Target, an HTH arsR-type domain-containing protein from Pseudomonadota: MQADPLDTTYRALGDPSRRAMLQHLAHSRSLTVSELAAPLPIALPTVLKHLGVLERAHLVCRKKTGRTVMVTLAPAAMAEAMAWLERTEKFWTSRLDRLAETIPTARSPVLSPPTKESS

Starting design, a 70-residue minibinder: SDKEELKKLVKELVKAVKNGADEDELKKIKEKMKKVMDKMEGFGDEYFNDFFDFFFNVVVVFVEFIKKNQ

The site is a largely helical surface of the target. Binder helix 1 lies along target residues from Met82 to Ala100, while helix 3 runs from target Trp92 and Trp84 toward Arg19, His27 and Leu73. Nothing here is measured: all structures and effects on binding are a model's predictions.

Every swap is made in the binder, starting from the template, the best design so far.

## Design 1

Problem: What does Phe48Met, in helix 3, do to the starting design?

Solution: Predicted affinity rises. Phe48 rests on target Trp92; methionine keeps that contact and also reaches target Arg95. A flexible, nonpolar chain may follow this surface better than a rigid ring. This design becomes the template.

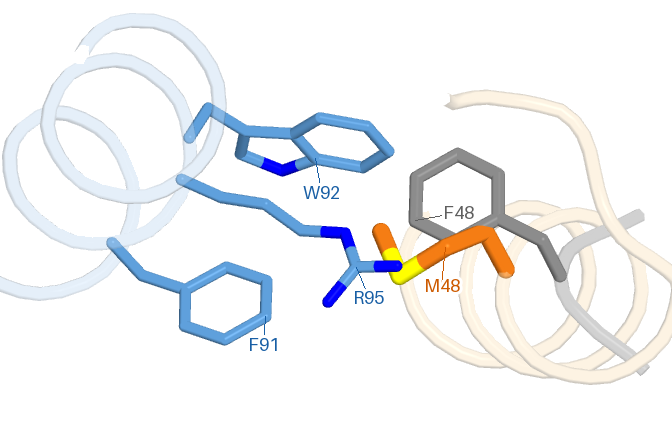
Phe48Met beside target Phe91, Trp92 and Arg95, with the old side chain gray, the new one orange and target residues blue. The close-ups each come from a single predicted structure, whose polar contacts are dashed; only those that persist from model to model count as bonds in the text.

## Design 2

Problem: How do Met48Phe, Val61Phe and Phe65Val fare together in helix 3?

Solution: The design scores far below the template, and no reliable complex emerges. In the template, Val61 meets target Arg19, Leu22 and Gln23, and Phe65 covers target Leu22, Ala26, Leu73 and Ala77. Since the starting design accommodates Phe48, crowding at 61 or lost packing at 65 seems the likelier trouble.

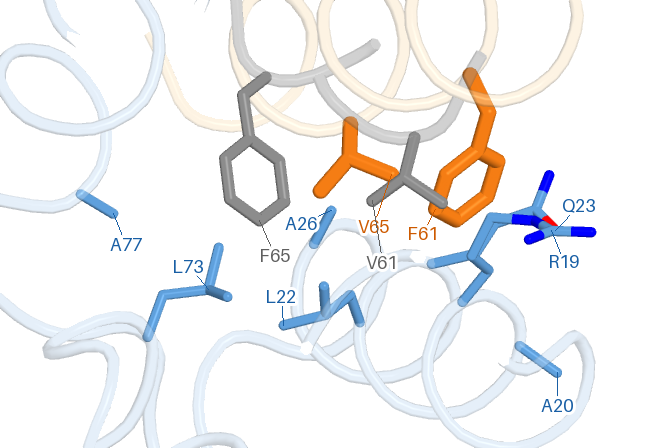
Phe65Val and Val61Phe near target Arg19, Leu22, Ala26 and Leu73.

## Design 3

Problem: What follows from Lys11Arg in helix 1 with Val59Thr in helix 3?

Solution: The calculation disfavors the pair and leaves its placement uncertain. Lys11 had lain against target Glu89, and Val59 against target Trp84. Arginine keeps the charge and threonine roughly keeps the shape, so the cause is unclear.

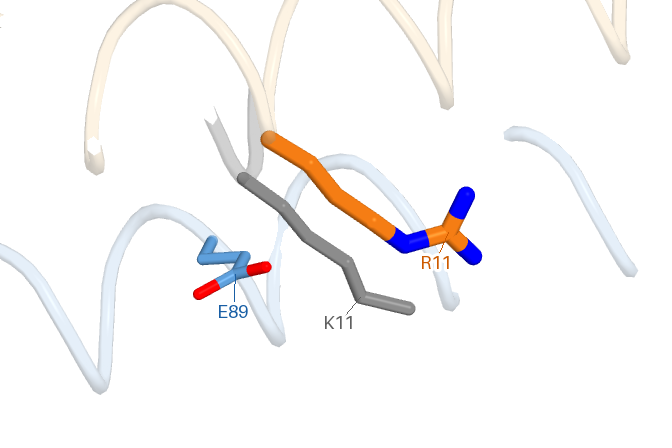
Lys11Arg beside target Glu89.

## Design 4

Problem: Helix 3 receives Glu46Pro, Val58Ala and Val59Ser. What happens?

Solution: This design scores above the template and replaces it. Ala58 retains valine's contacts with target Leu13 and Trp84, while Ser59 leaves Trp84 and only grazes target Leu85. Position 46 has no lasting target contact either way, and binder Phe62 loses target Thr9. Smaller side chains may let the helix settle better, and proline is often tolerated at a helix's start, but no swap is tested alone.

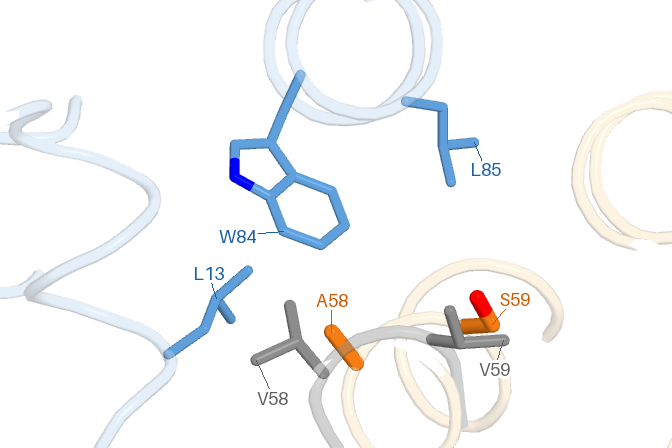
Val58Ala and Val59Ser near target Leu13, Trp84 and Leu85.

## Design 5

Problem: What is the effect of Leu6Ile in helix 1 with Tyr47Pro and Ile66Leu in helix 3?

Solution: Predicted affinity falls sharply, with no dependable binding arrangement. The template sets Leu6 on target Leu96, Tyr47 on target Arg95, and Ile66 on target Met78 and Met82. Exchanging leucine and isoleucine mainly alters branching, so a second proline directly after Pro46 is the more obvious suspect: it may distort the helix.

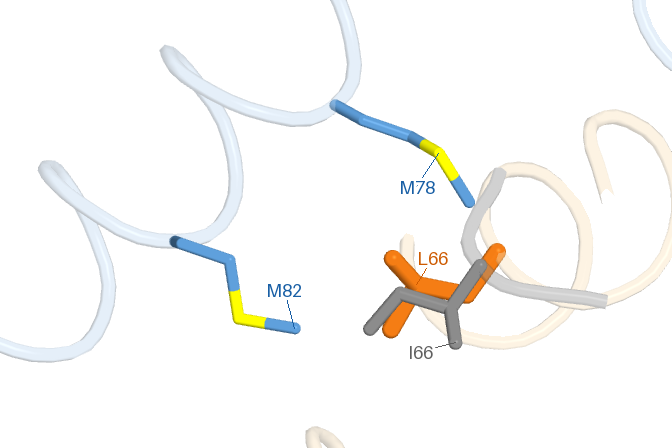
Ile66Leu beside target Met78 and Met82.

## Design 6

Problem: How does Val61Thr alone, in helix 3, compare?

Solution: It scores below the template. Valine touches target Arg19 and Leu22; threonine keeps Leu22 but trades Arg19 for Gln23. Binder Phe65 also shifts from target Ala77 to Ala81. Threonine puts a hydroxyl in place of a methyl, which probably suits the nonpolar surface of Leu22 less well.

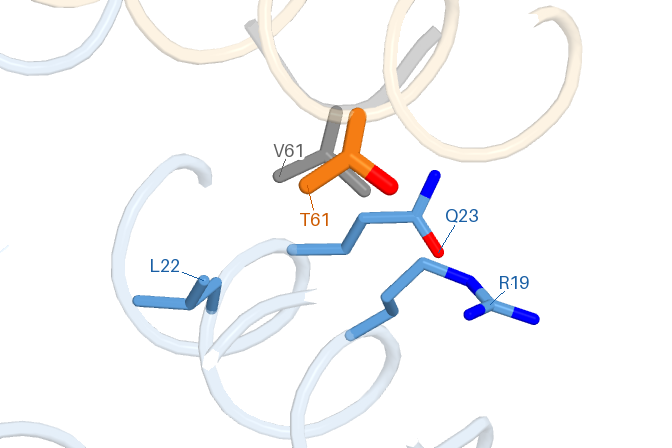
Val61Thr among target Arg19, Leu22 and Gln23.

## Design 7

Problem: Where do Lys7His in helix 1 and Ile66Lys in helix 3 lead?

Solution: The calculation strongly disfavors them and cannot place the binder with confidence. Lys7 had lain along target Thr93 and Leu96 and formed a salt bridge with Asp97, which a shorter, mostly neutral histidine is unlikely to preserve. Lys66 brings charge to the greasy target Met78 and Met82. Either could be responsible.

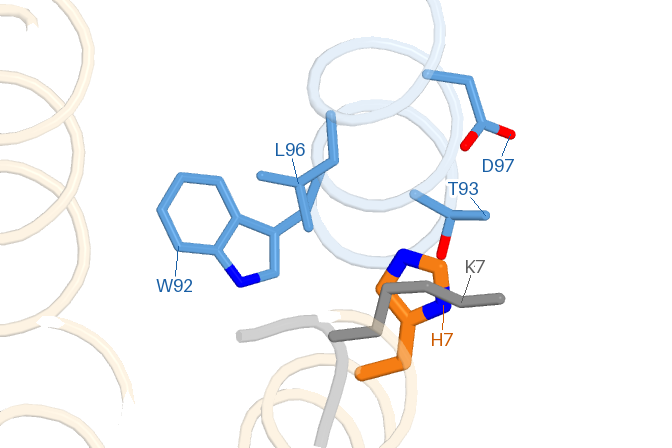
Lys7His near target Thr93, Leu96 and Asp97.

## Design 8

Problem: What happens with Val61Lys and Phe65Lys, a turn apart in helix 3?

Solution: The pair scores far below the template, without a trustworthy complex. The original side chains cover a nonpolar patch including target Leu22, Ala26 and Leu73. Burying charges there is probably costly, and Lys61 may also repel target Arg19.

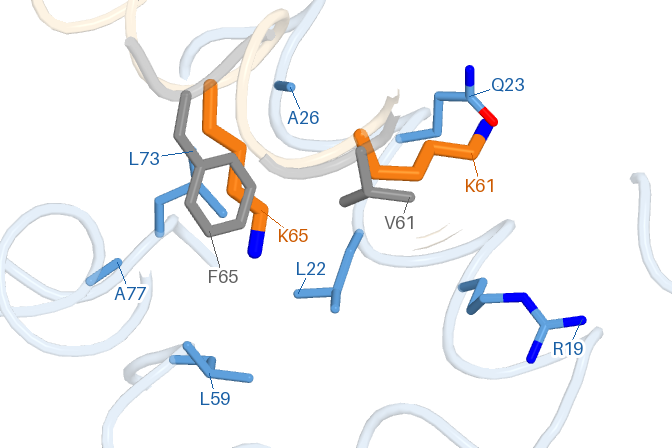
Phe65Lys and Val61Lys, laid onto the earlier design's pose, near target Arg19, Leu22 and Leu73.

## Design 9

Problem: How does Lys7Ser in helix 1 fare with Phe62Leu and Glu64Trp in helix 3?

Solution: Predicted affinity falls steeply, and the binding arrangement is unresolved. Serine is uncharged and cannot reproduce Lys7's salt bridge to target Asp97. Leucine shrinks the side chain facing target Leu13, Ala81, Trp84 and Leu85, while tryptophan adds bulk where Glu64 only brushed target Ala26 and His27. Their effects cannot be separated.

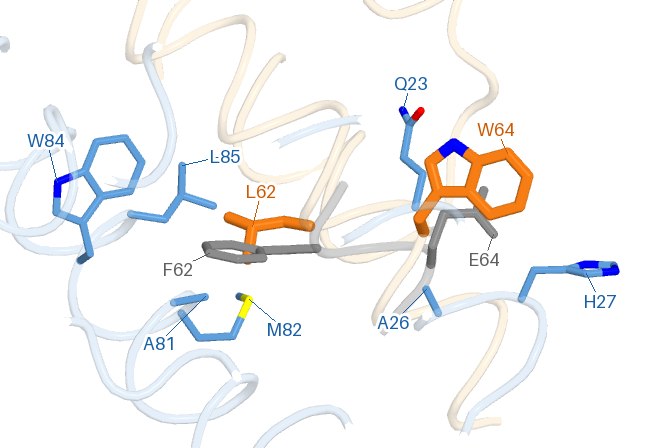
Phe62Leu and Glu64Trp near target His27, Ala81, Trp84 and Leu85.

## Design 10

Problem: What do Phe65Ile and Asn69Gln do at the end of helix 3?

Solution: The calculation favors them, making this the template. Ile65 keeps target Leu73 and Ala77 but gives up Leu22 and Ala26. Gln69, like asparagine, rests on target Met78, and binder Lys3 loses target Ala100. The contacts do not explain the gain, though glutamine generally suits a helix better than asparagine.

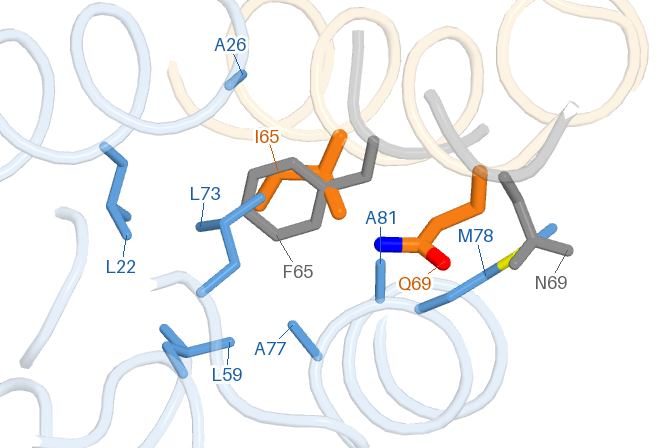
Phe65Ile and Asn69Gln near target Leu73, Ala77 and Met78.

## Design 11

Problem: What results from Phe43Ile, in the loop before helix 3, plus Val60Asn and Ile65Tyr within that helix?

Solution: The design scores far below the template. Phe43 spans target Trp92, Leu96 and Leu99, whereas isoleucine reaches only Leu99. Binder Val10 and Phe55 also lose Trp92. Position 60 still only skims target Gln23. Tyr65 adds target Met78, and binder Lys3 gains a salt bridge to target Asp97, but weaker packing around Trp92 plausibly outweighs these additions.

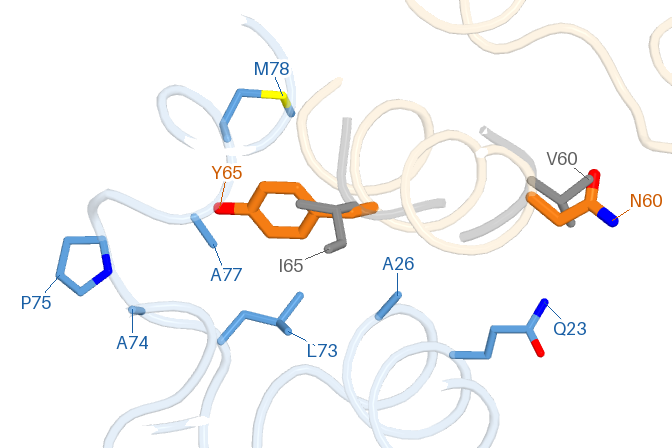
Ile65Tyr and Val60Asn near target Gln23, Leu73, Ala77 and Met78.

## Design 12

Problem: How do Phe55Pro and Phe62Met, both in helix 3, fare?

Solution: They are heavily disfavored by the calculation, which finds no convincing complex. Phe55 had covered target Trp84, Thr88 and Trp92, and Phe62 target Thr9, Leu13, Ala81 and Trp84. Proline removes a central ring and probably kinks the helix, so little can be concluded about methionine.

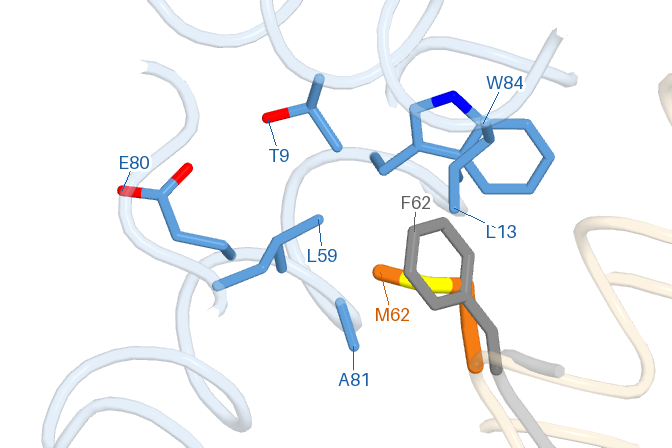
Phe62Met near target Thr9, Leu13, Ala81 and Trp84.

## Design 13

Problem: What follows from Phe54Leu, Asn57Ile and Ser59Arg in mid-helix 3?

Solution: Predicted affinity falls a long way. Leu54 keeps target Tyr10 and adds Trp84, and Ile57 stays on target Arg19. Arg59 loses serine's light touch on target Trp84 and Leu85. Elsewhere, binder Phe55 loses target Trp84 and Trp92, and binder Phe52 loses Trp92, suggesting that the swaps unseat the aromatic core.

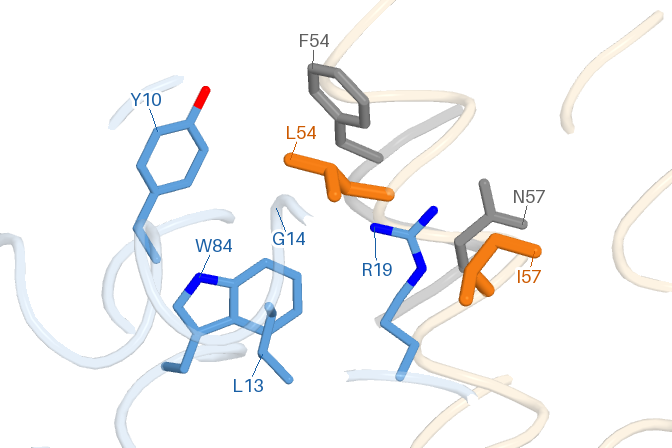
Phe54Leu and Asn57Ile near target Tyr10, Arg19 and Trp84.

## Design 14

Problem: What does Val14Leu alone do in helix 1?

Solution: It scores far below the template. Leucine keeps valine's contact with target Glu89 and adds Leu85, while binder Glu4 no longer sits near the like-charged target Asp97. Both look helpful, so the contacts do not explain the loss. The larger side chain may push helix 1 out of position.

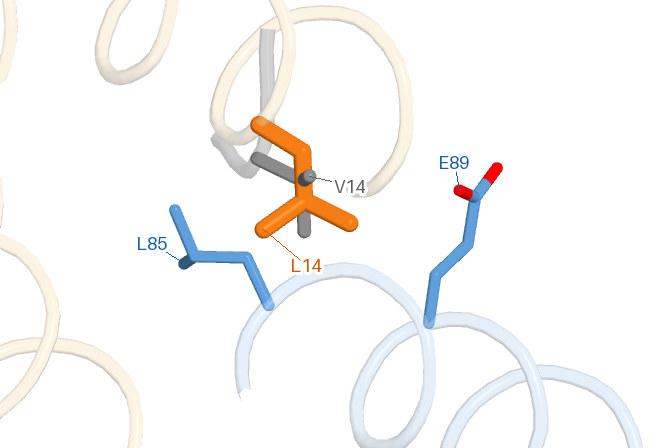
Val14Leu beside target Leu85 and Glu89.

## Design 15

Problem: How does helix 3 take Phe52Leu and Glu64Asn?

Solution: Predicted affinity rises, and this becomes the template. Leu52 stays on target Trp92, which binder Met33 and Met37 from helix 2 now reach too, perhaps because leucine leaves room. Position 64 still lies against target His27, but its hydrogen bond moves from His27 to Gln23. Binder Lys3 regains target Ala100, and binder Glu4 is no longer close to target Asp97. Either swap may contribute.

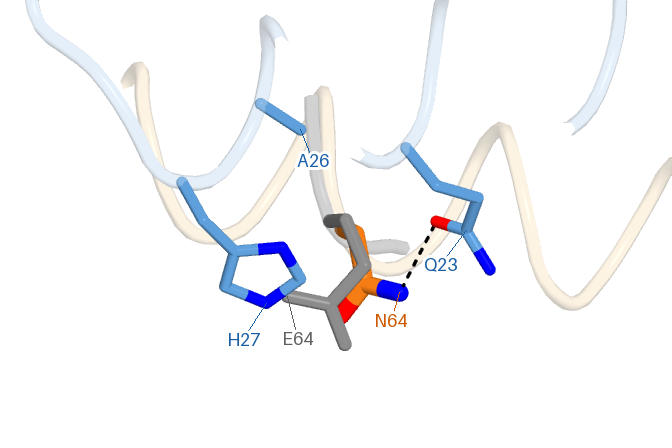
Glu64Asn near target Gln23, Ala26 and His27.

## Design 16

Problem: What is the effect of Met48Arg with Phe62Ile in helix 3?

Solution: The calculation disfavors the pair by a wide margin. Met48 lies on target Trp92 and Arg95, whereas arginine holds no lasting contact, possibly repelled by Arg95. Ile62 keeps target Leu13, Ala81 and Trp84 and exchanges Thr9 for Leu85. Binder Val61 loses target Gln23, and binder Ile66 loses Ala81. The loss at 48 is the most conspicuous, but is not isolated.

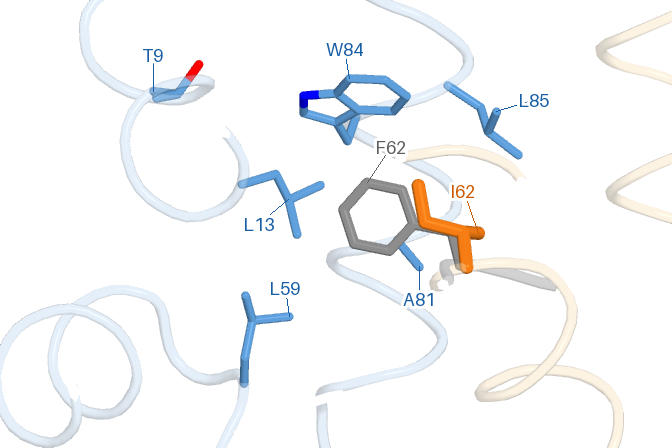
Phe62Ile near target Leu13, Ala81, Trp84 and Leu85.

## Design 17

Problem: How does Glu31Asp in helix 2 fare with Asn57Glu and Phe62Leu in helix 3?

Solution: The design scores above the template and takes its place. Position 31 has no steady target contact. Glu57 stays against target Arg19 and may add electrostatic attraction, although no salt bridge appears. Leu62 keeps target Leu13, Ala81 and Trp84 and trades Thr9 for Leu85, while binder Val61 loses target Gln23. Phe62Leu also appeared in design 9, so its outcome there probably reflects the other swaps or the earlier template.

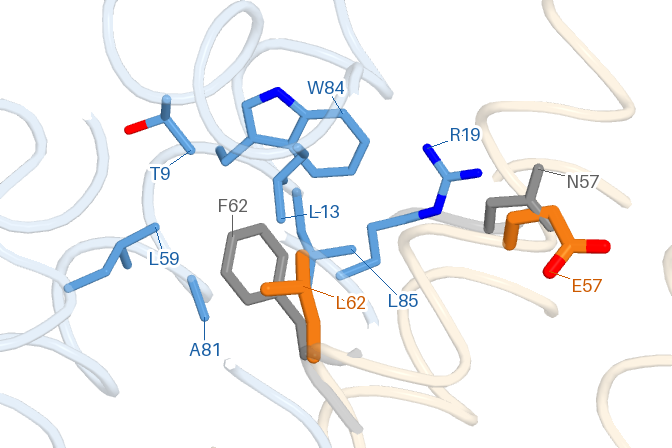
Phe62Leu and Asn57Glu near target Leu13, Arg19, Trp84 and Leu85.

## Design 18

Problem: What do Met48Gln and Glu57Arg do in helix 3?

Solution: Predicted affinity falls sharply. Methionine covers target Phe91, Trp92 and Arg95, but the polar glutamine only grazes Arg95. Nearby, binder Asp45 loses its salt bridge to that arginine, and binder Phe51 and Leu52 lose target Thr88 and Trp92, respectively. Arg57 remains against target Arg19, now pairing like charges. Both swaps plausibly hurt.

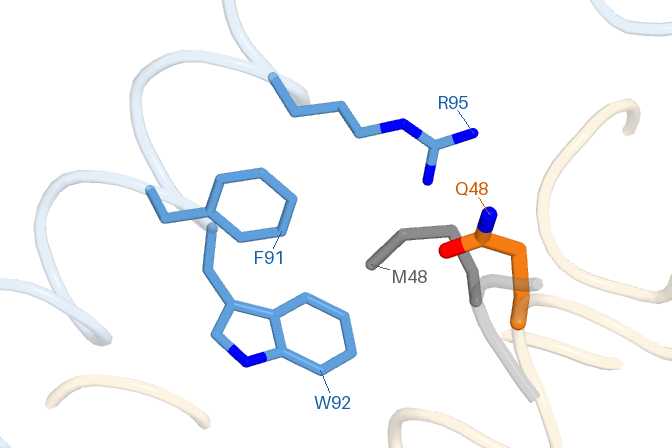
Met48Gln beside target Phe91, Trp92 and Arg95.

## Design 19

Problem: What comes of Val17Met in helix 1, Phe43Tyr in the loop and Phe54Trp in helix 3?

Solution: This design scores far below the template. Met17 stays on target Leu85. Phe43 covers target Trp92, Arg95, Leu96 and Leu99, but tyrosine merely brushes Leu99 and Pro104, perhaps because its hydroxyl resists burial. Trp54 keeps target Tyr10 and Leu13, gives up Trp84, reaches Gly14 and Pro113, and hydrogen-bonds to Leu13's backbone. These additions apparently cannot offset the lost packing.

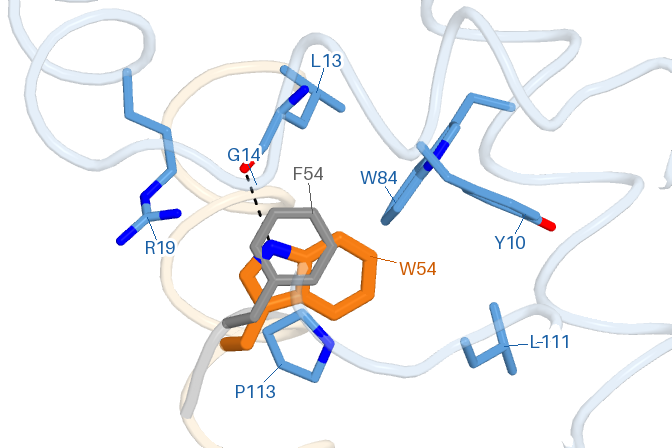
Phe54Trp near target Tyr10, Leu13, Gly14, Trp84 and Pro113.

## The resulting binder

Design 17 is the best overall, scoring far above the start with a confidently predicted interface. It carries Glu31Asp, Glu46Pro, Phe48Met, Phe52Leu, Asn57Glu, Val58Ala, Val59Ser, Phe62Leu, Glu64Asn, Phe65Ile and Asn69Gln.

Its sequence: SDKEELKKLVKELVKAVKNGADEDELKKIKDKMKKVMDKMEGFGDPYMNDFLDFFFEASVVLVNIIKKQQ

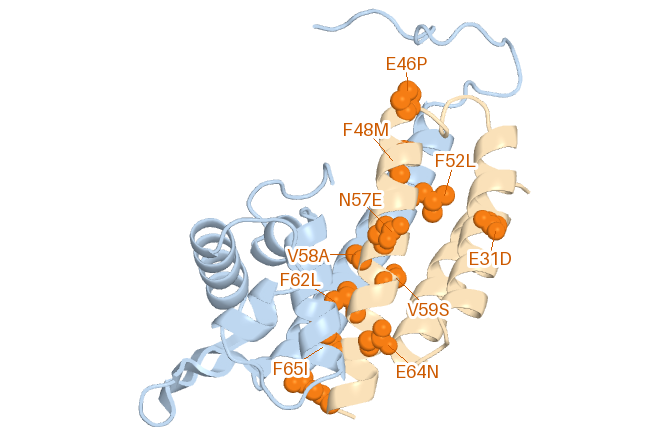
The whole final complex, with the target pale blue, the binder pale orange and side chains that differ from the start as orange spheres.

## What this target wants

The predictions favor nonpolar packing around target Trp92 and Trp84. Binder Phe43, Met48, Phe51, Leu52 and Phe55 surround Trp92, helped by Val10, Met33 and Met37, while Phe54, Phe55, Ala58 and Leu62 meet Trp84. Further along, binder Val61, Ile65 and Ile66 cover target Leu22, Leu73 and Met78, respectively. The favored design keeps phenylalanine at 43, 54 and 55, flexible methionine at 48, small residues at 58 and 59, and aliphatic ones at 61, 62, 65 and 66.

At the margins, the predictions favor complementary charges: binder Lys7 with target Asp97, Lys18 with Glu86, Asp45 with Arg95, and Glu57 near Arg19. Binder Asn64, Lys68 and Gln69 supply hydrogen bonds.

Single swaps argue against leucine at 14 and threonine at 61. Combined swaps suggest, less firmly, avoiding polar or charged residues at 48, charge at 61, 65 or 66, positive charge facing target Arg19, and proline within helix 3 beyond its start. Added contacts alone do not secure higher predicted affinity, especially when the packing around the target's tryptophans loosens.